An arginine on a loop of the target, a DUF2877 domain-containing protein from Budviciaceae, offers a binder a positive charge, hydrogen-bond donors and a hydrocarbon stem to rest against. The starting design, a helical minibinder of 94 residues, uses them all. Every structure and outcome here is computed, and none has been measured in an experiment.

Target sequence: MQQNRIRFSPLATSQHISLIDGEVKCHSIYSKAINLVLANGQLLTLQHGVQAMSPFGMVLQQDDFCYLADSLLIDQVGTIQQQQIILDDMQIDCAERRLSLKAELTGTINGQNLQQAMIQHNGCCGLYGDLAGLVSSRLNDELLALQQGFVRWLSGESVSWQSFVGKGPGLTPSMDDTLVGMLLTAYSDRRLSHRLKQLSFFSQEEHQRLELLTTIVSVNYLSYAARGIFATPSLRLSRAMVGNSQHKMMMSVSQLLTSGHHSGADTLLGVWLGYLAINDYFSQAA

Starting binder sequence: SEERREEYKALFREVARELVRYFRSGGSNLSREQLEALRDQFNAIFRAAGVKYEIDLFETELIVISILSIARNNPDDEEAEAAIEDFFDEYFDD

Modelled complex:
């Protein structure tokens, strides 16, 4: 009798989002994602398909997503109250299924399978060209500096990443995706489980400044990656990297490469740089 | 072989059909024990089909969410069957 709202029940909700009561605003609408910004500045992404679920995502069935994408307007304002998102006559509930998107440190990286997969599928990075060439050649000075910075960070040094954050094209700039990829490799390696608990990727000051350096979407991906929380394609790759199946490695790389124009390849470059850095770290620490 | 692989694909589809019926009848979210049983069932089929990898509980959970999506998006049994077939072909290669 009182319910004039169209109710949407997501199939899954990220375990890592917190639905803060208060204002919510529609930030952006894409073919596969609707980004909402919460009162505290965090993103919540509405999407369809669990295969590319964001760390801050809610997965809707396709018809519900399409209805919302057609009905919402950029800058439209609504309210979050008691775990319900209310936008005009539409109400989005939190899913009963809460999906954990935290990486597990379960083995060591199969570098040969990883390199072979990157050569065979060969993506195009946004700043540095073909992935196959990059994983087969000497690193240029900027990529070497990035890889060496990661080694120093693993060793316990405070490292500033601000000269890399925000560089490159896209809604998630290329170097931000590469940093996420480096973190993914670190959070996949069982040998680092103790070490990573003792480290902070971004200093408190640097974390506060991320929004000045890059896009809000990329800030959210970087913030989650710094805590070992990643999108589902990255998590599949994480699990494939510590296994022995070349087939599963190839599938995971191929799937990640379907992410955006360059984002998948940029992430994979980061995964490779992270692998190299971890090897150097353990060679020095031995 | 391709013939043997098609037989094991049919077993996968049968499991998926049971899950679609479960969700259409108002079945609740699967427990951890139910997810573990599904993981083991899928991996037994993979091994019998000669697939060289196993799925973990995380991948099993993603499969279940995808099947729930199929159940809700495809009220017609013929359409649901086609969607199940397309979904599982990804797990057995082209």
């Amino acid at each position: 009798m009182q319910q004039n709202r169209i109710r949407f029940s997501p199939l899954a909700t990220s375990q890592h989002i917190s639905l803060i009561d208060g204002e919510v605003k529609c930030h952006s609408i894409y073919s596969k994602a609707i980004n909402l910004v919460l009162a505290n500045g965090q993103l919540l992404t509405l999407q369809h398909g669990v295969q590319a679920m964001s760390p801050f995502g809610m997965v809707l069935q396709q018809d519900d997503f399409c209805y919302l994408a057609d009905s919402l307007l950029i800058d439209q304002v609504g309210t979050i109250q008691q775990q319900q998102i209310i936008l005009d006559d539409m109400q989005i509930d939190c899913a009963e299924r809460r999906l954990s998107l935290k990486a597990e440190l379960t083995g060591t990286i199969n570098g040969q399978n990883l390199q072979q997969a990157m050569i065979q599928h060969n993506g195009c990075c946004g700043l540095y060209g073909d992935l196959a060439g990059l994983v087969s050649s000497r690193l240029n000075d900027e990529l070497l500096a990035l890889q060496q910075g990661f080694v120093r960070w693993l060793s316990g040094e405070s490292v500033s990443w601000q000269s890399f954050v925000g560089k490159g094209p896209g809604l998630t700039p290329s170097m931000d995706d590469t940093l996420v990829g480096m973190l993914l490799t670190a959070y996949s390696d069982r040998r680092l489980s103790h070490r990573l608990k003792q480290l902070s990727f971004f200093s408190q000051e640097e974390h506060q400044r991320l929004e000045l350096l890059t896009t809000i979407v990329s800030v959210n991906y970087l913030s989650y990656a710094a805590r070992g929380i990643f999108a589902t394609p990255s998590l599949r790759l994480s699990r494939a990297m510590v296994g022995n199946s070349q087939h599963k490695m190839m599938m995971s790389v191929s799937q990640l490469l379907t992410s955006g124009h360059h984002s998948g390849a940029d992430t994979l470059l980061g995964v490779w740089l992270g692998y190299l850095a971890i090897n150097d770290y353990f060679s020095q620490a031995a | 072989s391709e013939e043997r692989r098609e037989e094991y694909k049919a077993l996968f589809r049968e499991v998926a059909r049971e899950l679609v019926r479960y969700f259409r009848s108002g079945g609740s979210n699967l427990s951890r024990e139910q997810l573990e049983a599904l993981r083991d069932q899928f991996n037994a089929i993979f091994r019998a089909a000669g697939v060289k990898y196993e799925i973990d509980l995380f991948e099993t959970e993603l499969i279940v969410i995808s099947i729930l999506s199929i159940a809700r998006n495809n009220p017609d049994d013929e359409e649901a069957e086609a969607a199940i077939e397309d979904f599982f072909d990804e797990y057995f290669d082209d």

That arginine is target R97, met by binder N29, E61 and I65. The binder's third helix supplies most of the interface, running from target R236 and R239 past V50 to L11. Each variant is made from, and compared with, the best design so far, called the reference.

I need a binder at least as good as the reference. Does the variant with N29Q, I65W and N73S clear that bar?

Prediction: No, it falls far short. In the reference, binder I65 nestles among target A12, V50, R97 and L99, binder N29 hydrogen-bonds to target R97, and binder N73 only grazes the surface. The variant cannot be placed reliably on the target. Tryptophan may be too bulky for the isoleucine's niche, though its effect cannot be separated from the others.

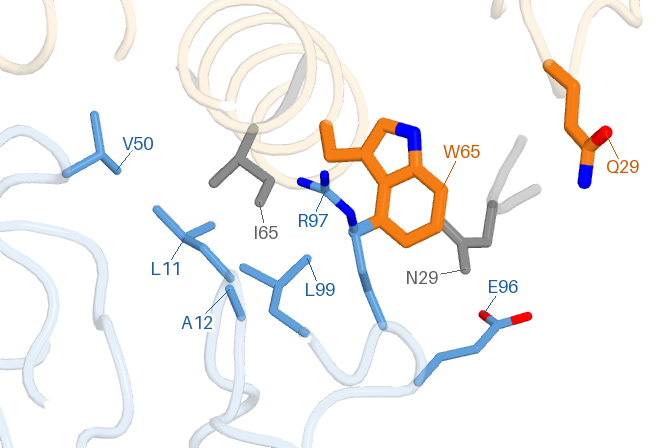
Binder I65W and N29Q near target A12, V50, E96, R97 and L99, with old side chains gray, new ones orange and target residues blue. Each close-up shows one of several predicted models, with close polar atoms joined by dashes; the description keeps to bonds found in a majority of the models.

Does the binder bind the target better with N29E, E59Q, S69M and D93N?

Prediction: No, much worse. E59Q removes a salt bridge to target R236. Binder E29 pairs with target R97 but sits near the like charge of target E96. Binder M69 gains packing against target L11, H48 and G49, while N93 gives up a faint contact, and binder F58, I65 and R72 also lose interactions. The charge changes plausibly outweigh the new packing.

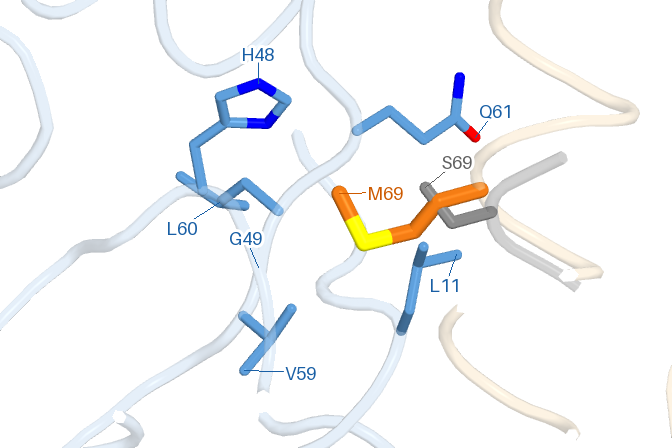
Binder S69M beside target L11, H48, G49 and Q61.

Can you tell me whether G27N with L57D improves or worsens binding?

Prediction: Neither; it looks neutral, and the reference stays. Binder position 27, in a loop, and position 57, in the third helix, make no lasting contact before or after. Nearby, binder S28 gains a hydrogen bond to target E96 as binder N29 stops leaning on it, perhaps an even trade.

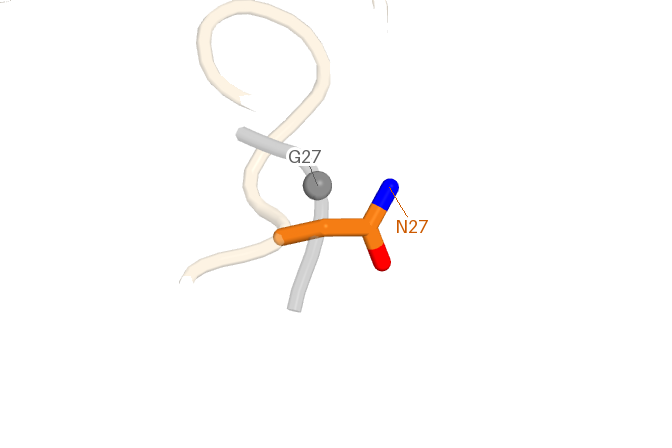
Binder G27N, with no target residue close enough to draw.

If L30G and E61R were made, would you call the result a stronger or weaker binder?

Prediction: Weaker. Binder R61 still lies against target L99, but the glutamate's salt bridge to target R97 is gone. Putting a positive charge beside an arginine is a likely cost. L30G also removes a light touch on R97 and may loosen the binder's loop, so the blame could be shared.

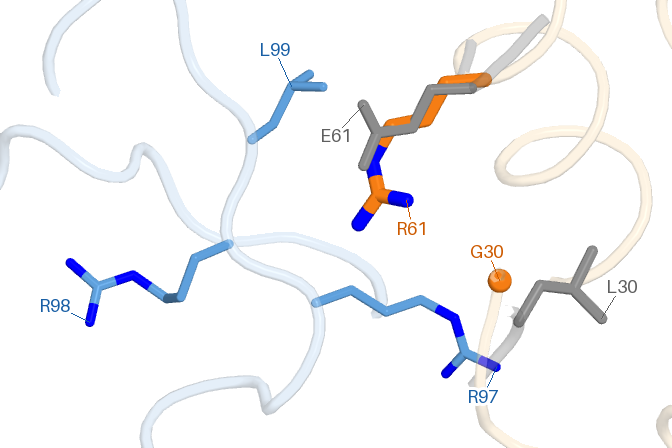
Binder E61R and L30G near target R97, R98 and L99.

Up, down or flat: how does the variant with E59R, I65L and D93V affect binding?

Prediction: Sharply down, with no dependable bound arrangement. Binder E59 pairs with target R236 in the reference, and an arginine there would probably be repelled. I65L reshapes a side chain fitted against target A12 and V50, while D93V alters a marginal contact with target H247. Charge reversal is a reasonable suspect, but it is not isolated.

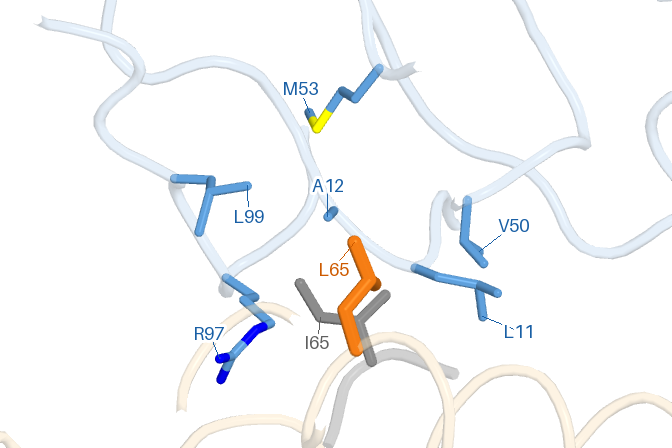
Binder I65L among target A12, V50, R97 and L99.

Is the combination of Y53G, F58Y, L62Q and E90K likely to harm binding?

Prediction: Yes, severely, and no convincing complex forms. Y53G deletes a loop ring that rests on target H247, K248 and M251. F58Y adds a hydroxyl near target L101 and L235, and L62Q puts a polar amide where leucine meets target V50. Binder E90 hardly reaches target M251. Disturbing several nonpolar contacts together may explain the loss.

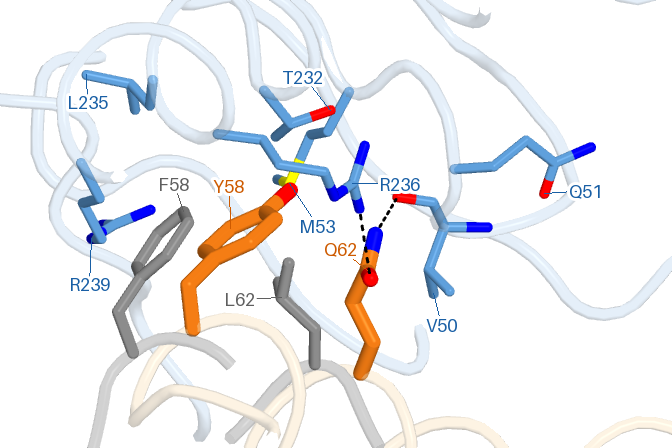
Binder F58Y and L62Q near target V50, T232, L235 and R239.

Does a variant carrying N29Q, F58A, E61P and F87H at least match the reference?

Prediction: No, it falls far below, and its position on the target is uncertain. F58A removes the ring lying against target L101, T232, L235 and R239. E61P gives up the charge that pairs with target R97 and may distort the third helix, since proline lacks a backbone amide hydrogen. N29Q alters another partner of R97, and F87H a slight contact with target Q51. No single mutation can be blamed.

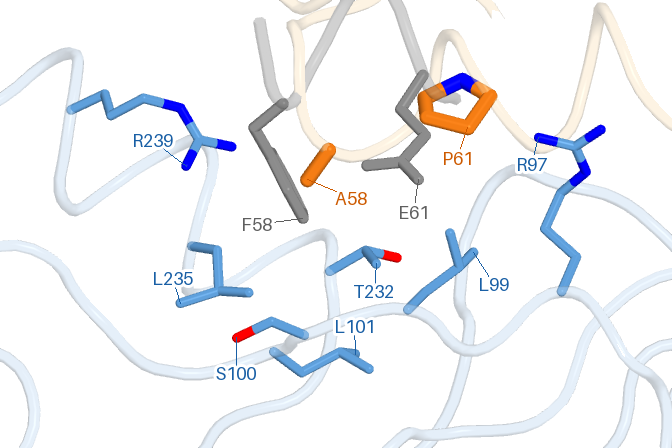
Binder F58A and E61P near target R97, L99, L101, L235 and R239.

Is the target bound better with Q41R, V64T, S69D and Y91F?

Prediction: Yes, better, and this variant becomes the reference. Binder S69, in the third helix, only brushes target L11. Aspartate packs against target L11 and Q61 and hydrogen-bonds to target H48 and the backbone of Q62, suggesting that this corner suits a carboxylate. Binder R41 and T64 make no stable contact, and F91 merely skims target M251. Binder E59 also gains a salt bridge to target K248. S69D is the most visible contributor, although all four mutations arrive together.

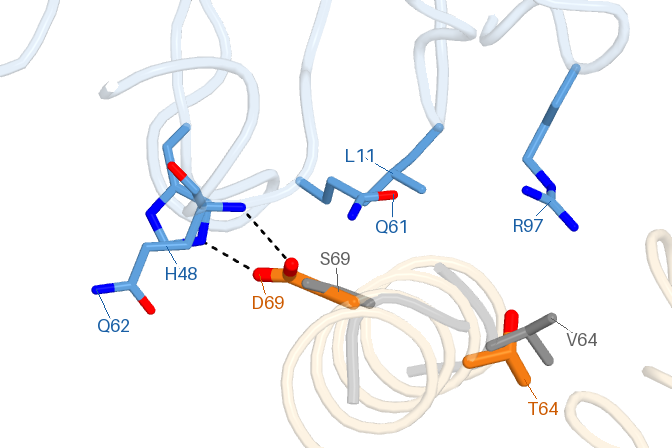
Binder S69D and V64T near target L11, H48, Q61, Q62 and R97.

Do K52G, D69E, N73S and F91Y together improve or worsen binding?

Prediction: Neither; binding looks about the same, so they are not kept. Binder E69 preserves the aspartate's contacts, suggesting that either acid fits. N73S trades packing on target Q62 and a hydrogen bond to the target's D63 backbone for a hydrogen bond to target Q61. Binder positions 52 and 91 stay at the fringe.

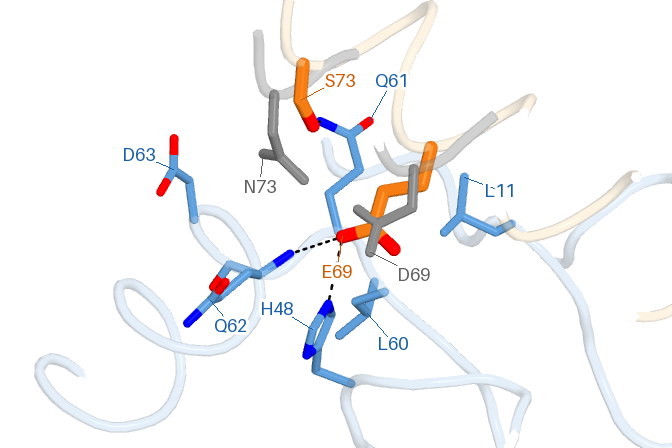
Binder D69E and N73S near target L11, H48, Q61, Q62 and D63.

Would F46L with L62I make a stronger or weaker binder?

Prediction: Stronger, and both join the reference. Binder position 46, in the second helix, has no persistent target contact either way. Binder I62 keeps the leucine's contact with target V50 but drops T232. Elsewhere, binder F87 settles against target Q51 and binder D93 hydrogen-bonds to target S254, while binder I65 and S66 lose interactions. These mixed changes do not clearly explain the gain.

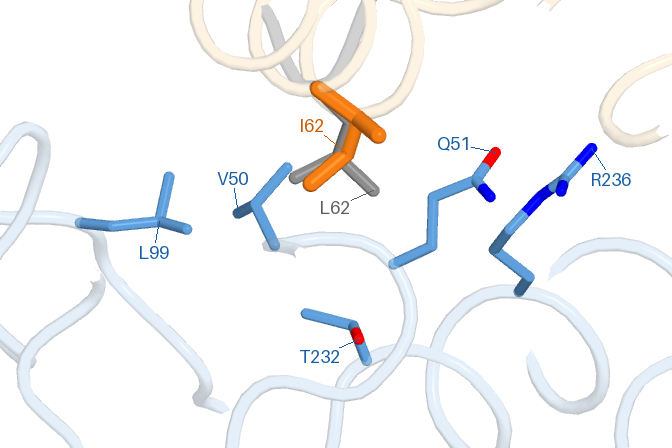
Binder L62I near target V50, Q51, T232 and R236.

Does binding go up, go down or stay flat with F58L, N73S and D93K?

Prediction: Up, making this the new reference. Binder L58 retains target L99 and L235 but lets go of L101, T232 and R239. Binder S73 and K93 lose their predecessors' hydrogen bonds, and D69 loses its bond to the target's Q62 backbone. The gains lie elsewhere: binder E59 packs against target R236, and the binder's terminal D94 hydrogen-bonds to target H121 and H247. Since the mutated residues themselves shed contacts, the benefit may come from a shift in how the binder sits.

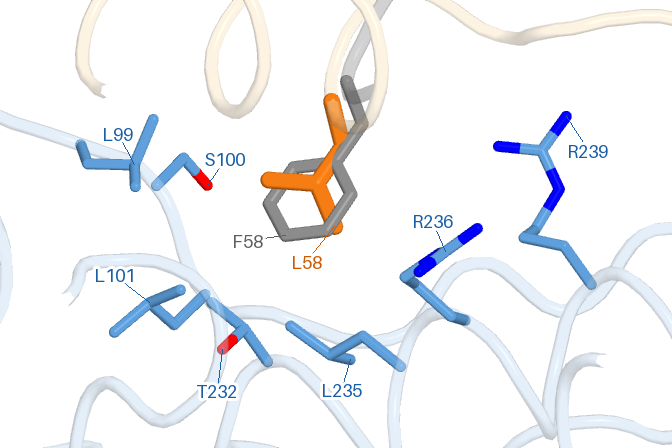
Binder F58L among target L99, L101, T232, L235 and R239.

Are E59W, S73Y and F91W likely to be harmful to binding?

Prediction: Yes, very harmful, leaving no trustworthy docking. E59W removes the acid that bridges target R236 and K248. F91W enlarges a fourth-helix ring that now rests on R236, and S73Y adds bulk near target Q61. Lost charge pairing and crowding are both plausible causes.

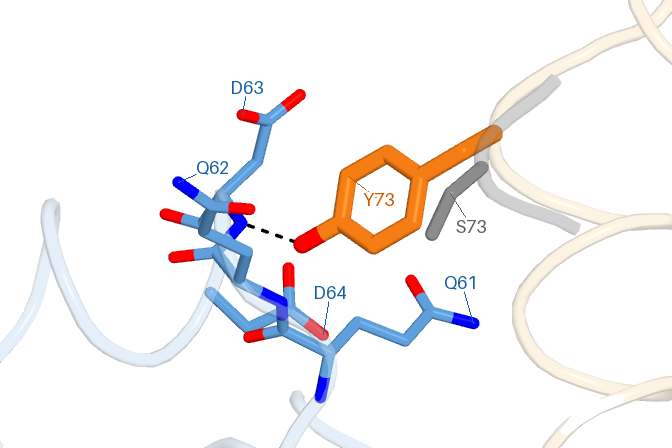
Binder S73Y beside target Q61, Q62, D63 and D64.

With the reference as the bar, does the variant with Y8R, I62L and F91Y clear it?

Prediction: No, it falls short. Binder I62 by now touches target V50, Q51 and R236, whereas leucine meets V50 and T232. Binder Y91 only grazes R236, and binder E59 loses its packing and salt bridge there. Y8R, in the first helix, removes a faint contact with target H247. A looser hold on target R236 seems the likeliest explanation.

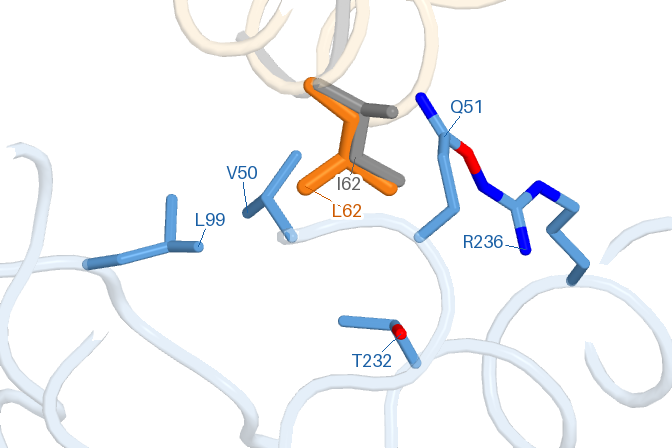
Binder I62L near target V50, Q51, T232 and R236.

Does the binder hold the target better with S28G and I62T?

Prediction: No, worse. Binder loop position 28 has no sustained contact in either form. Threonine branches like isoleucine but is smaller and polar, and it keeps target V50 while losing Q51 and R236. Target R236 also loses its salt bridge with binder E59 and its packing with binder F91. This suggests that I62 supports the surrounding contacts, though added flexibility from glycine cannot be excluded.

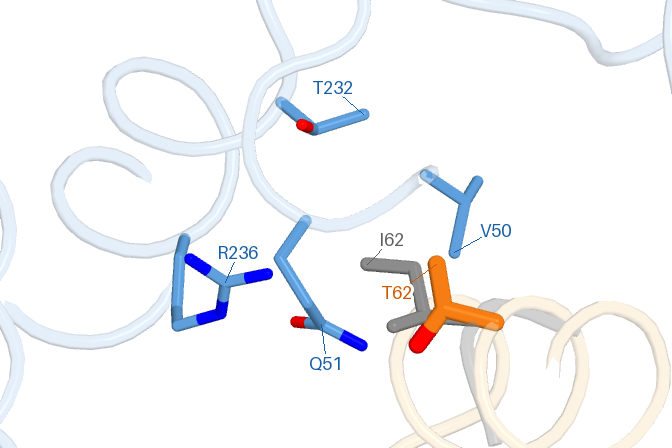
Binder I62T near target V50, Q51, T232 and R236.

The best design overall is the reference reached with F58L, N73S and D93K, which also carries Q41R, F46L, L62I, V64T, S69D and Y91F. It is predicted to bind far better than the start, with a confidently modelled interface.

Final binder sequence: SEERREEYKALFREVARELVRYFRSGGSNLSREQLEALRDRFNAILRAAGVKYEIDLLETEIITISILDIARSNPDDEEAEAAIEDFFDEFFKD

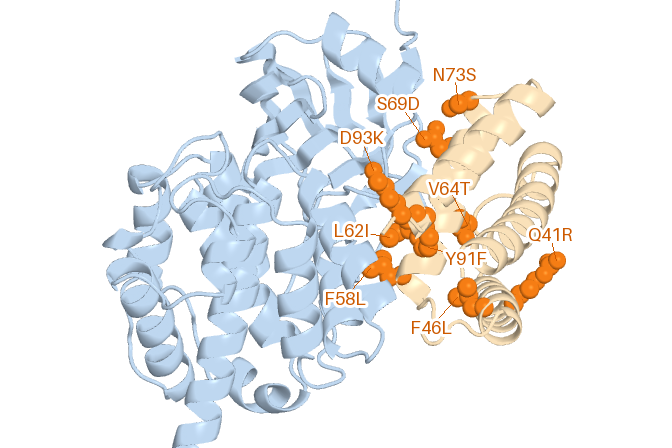
The whole final complex, with the target pale blue, the binder pale orange and side chains that differ from the start as orange spheres.

Against this target, the predictions favor a helix with a stripe of medium-sized aliphatic side chains: binder L58 on target L99 and L235, I62 on target V50, Q51 and R236, I65 on target A12, V50 and R97, and L68 on target L11. They favor acids along that stripe, with binder D56 facing target R239, E59 between target R236 and K248, E61 near target R97 and L99, and either aspartate or glutamate at binder position 69. Aromatic rings flank the helix, binder Y53 on target H247, K248 and M251, F87 on target Q51 and F91 on target R236, while binder D94 reaches target H121 and H247.

Because the mutations come in groups, the warnings are inferences. The predictions disfavor binders that lose or reverse the charge at 59 or 61, put proline in the contact helix, strip the side chain at 53 or 58, make 62 polar, or replace the isoleucine at 62 or 65, even with leucine.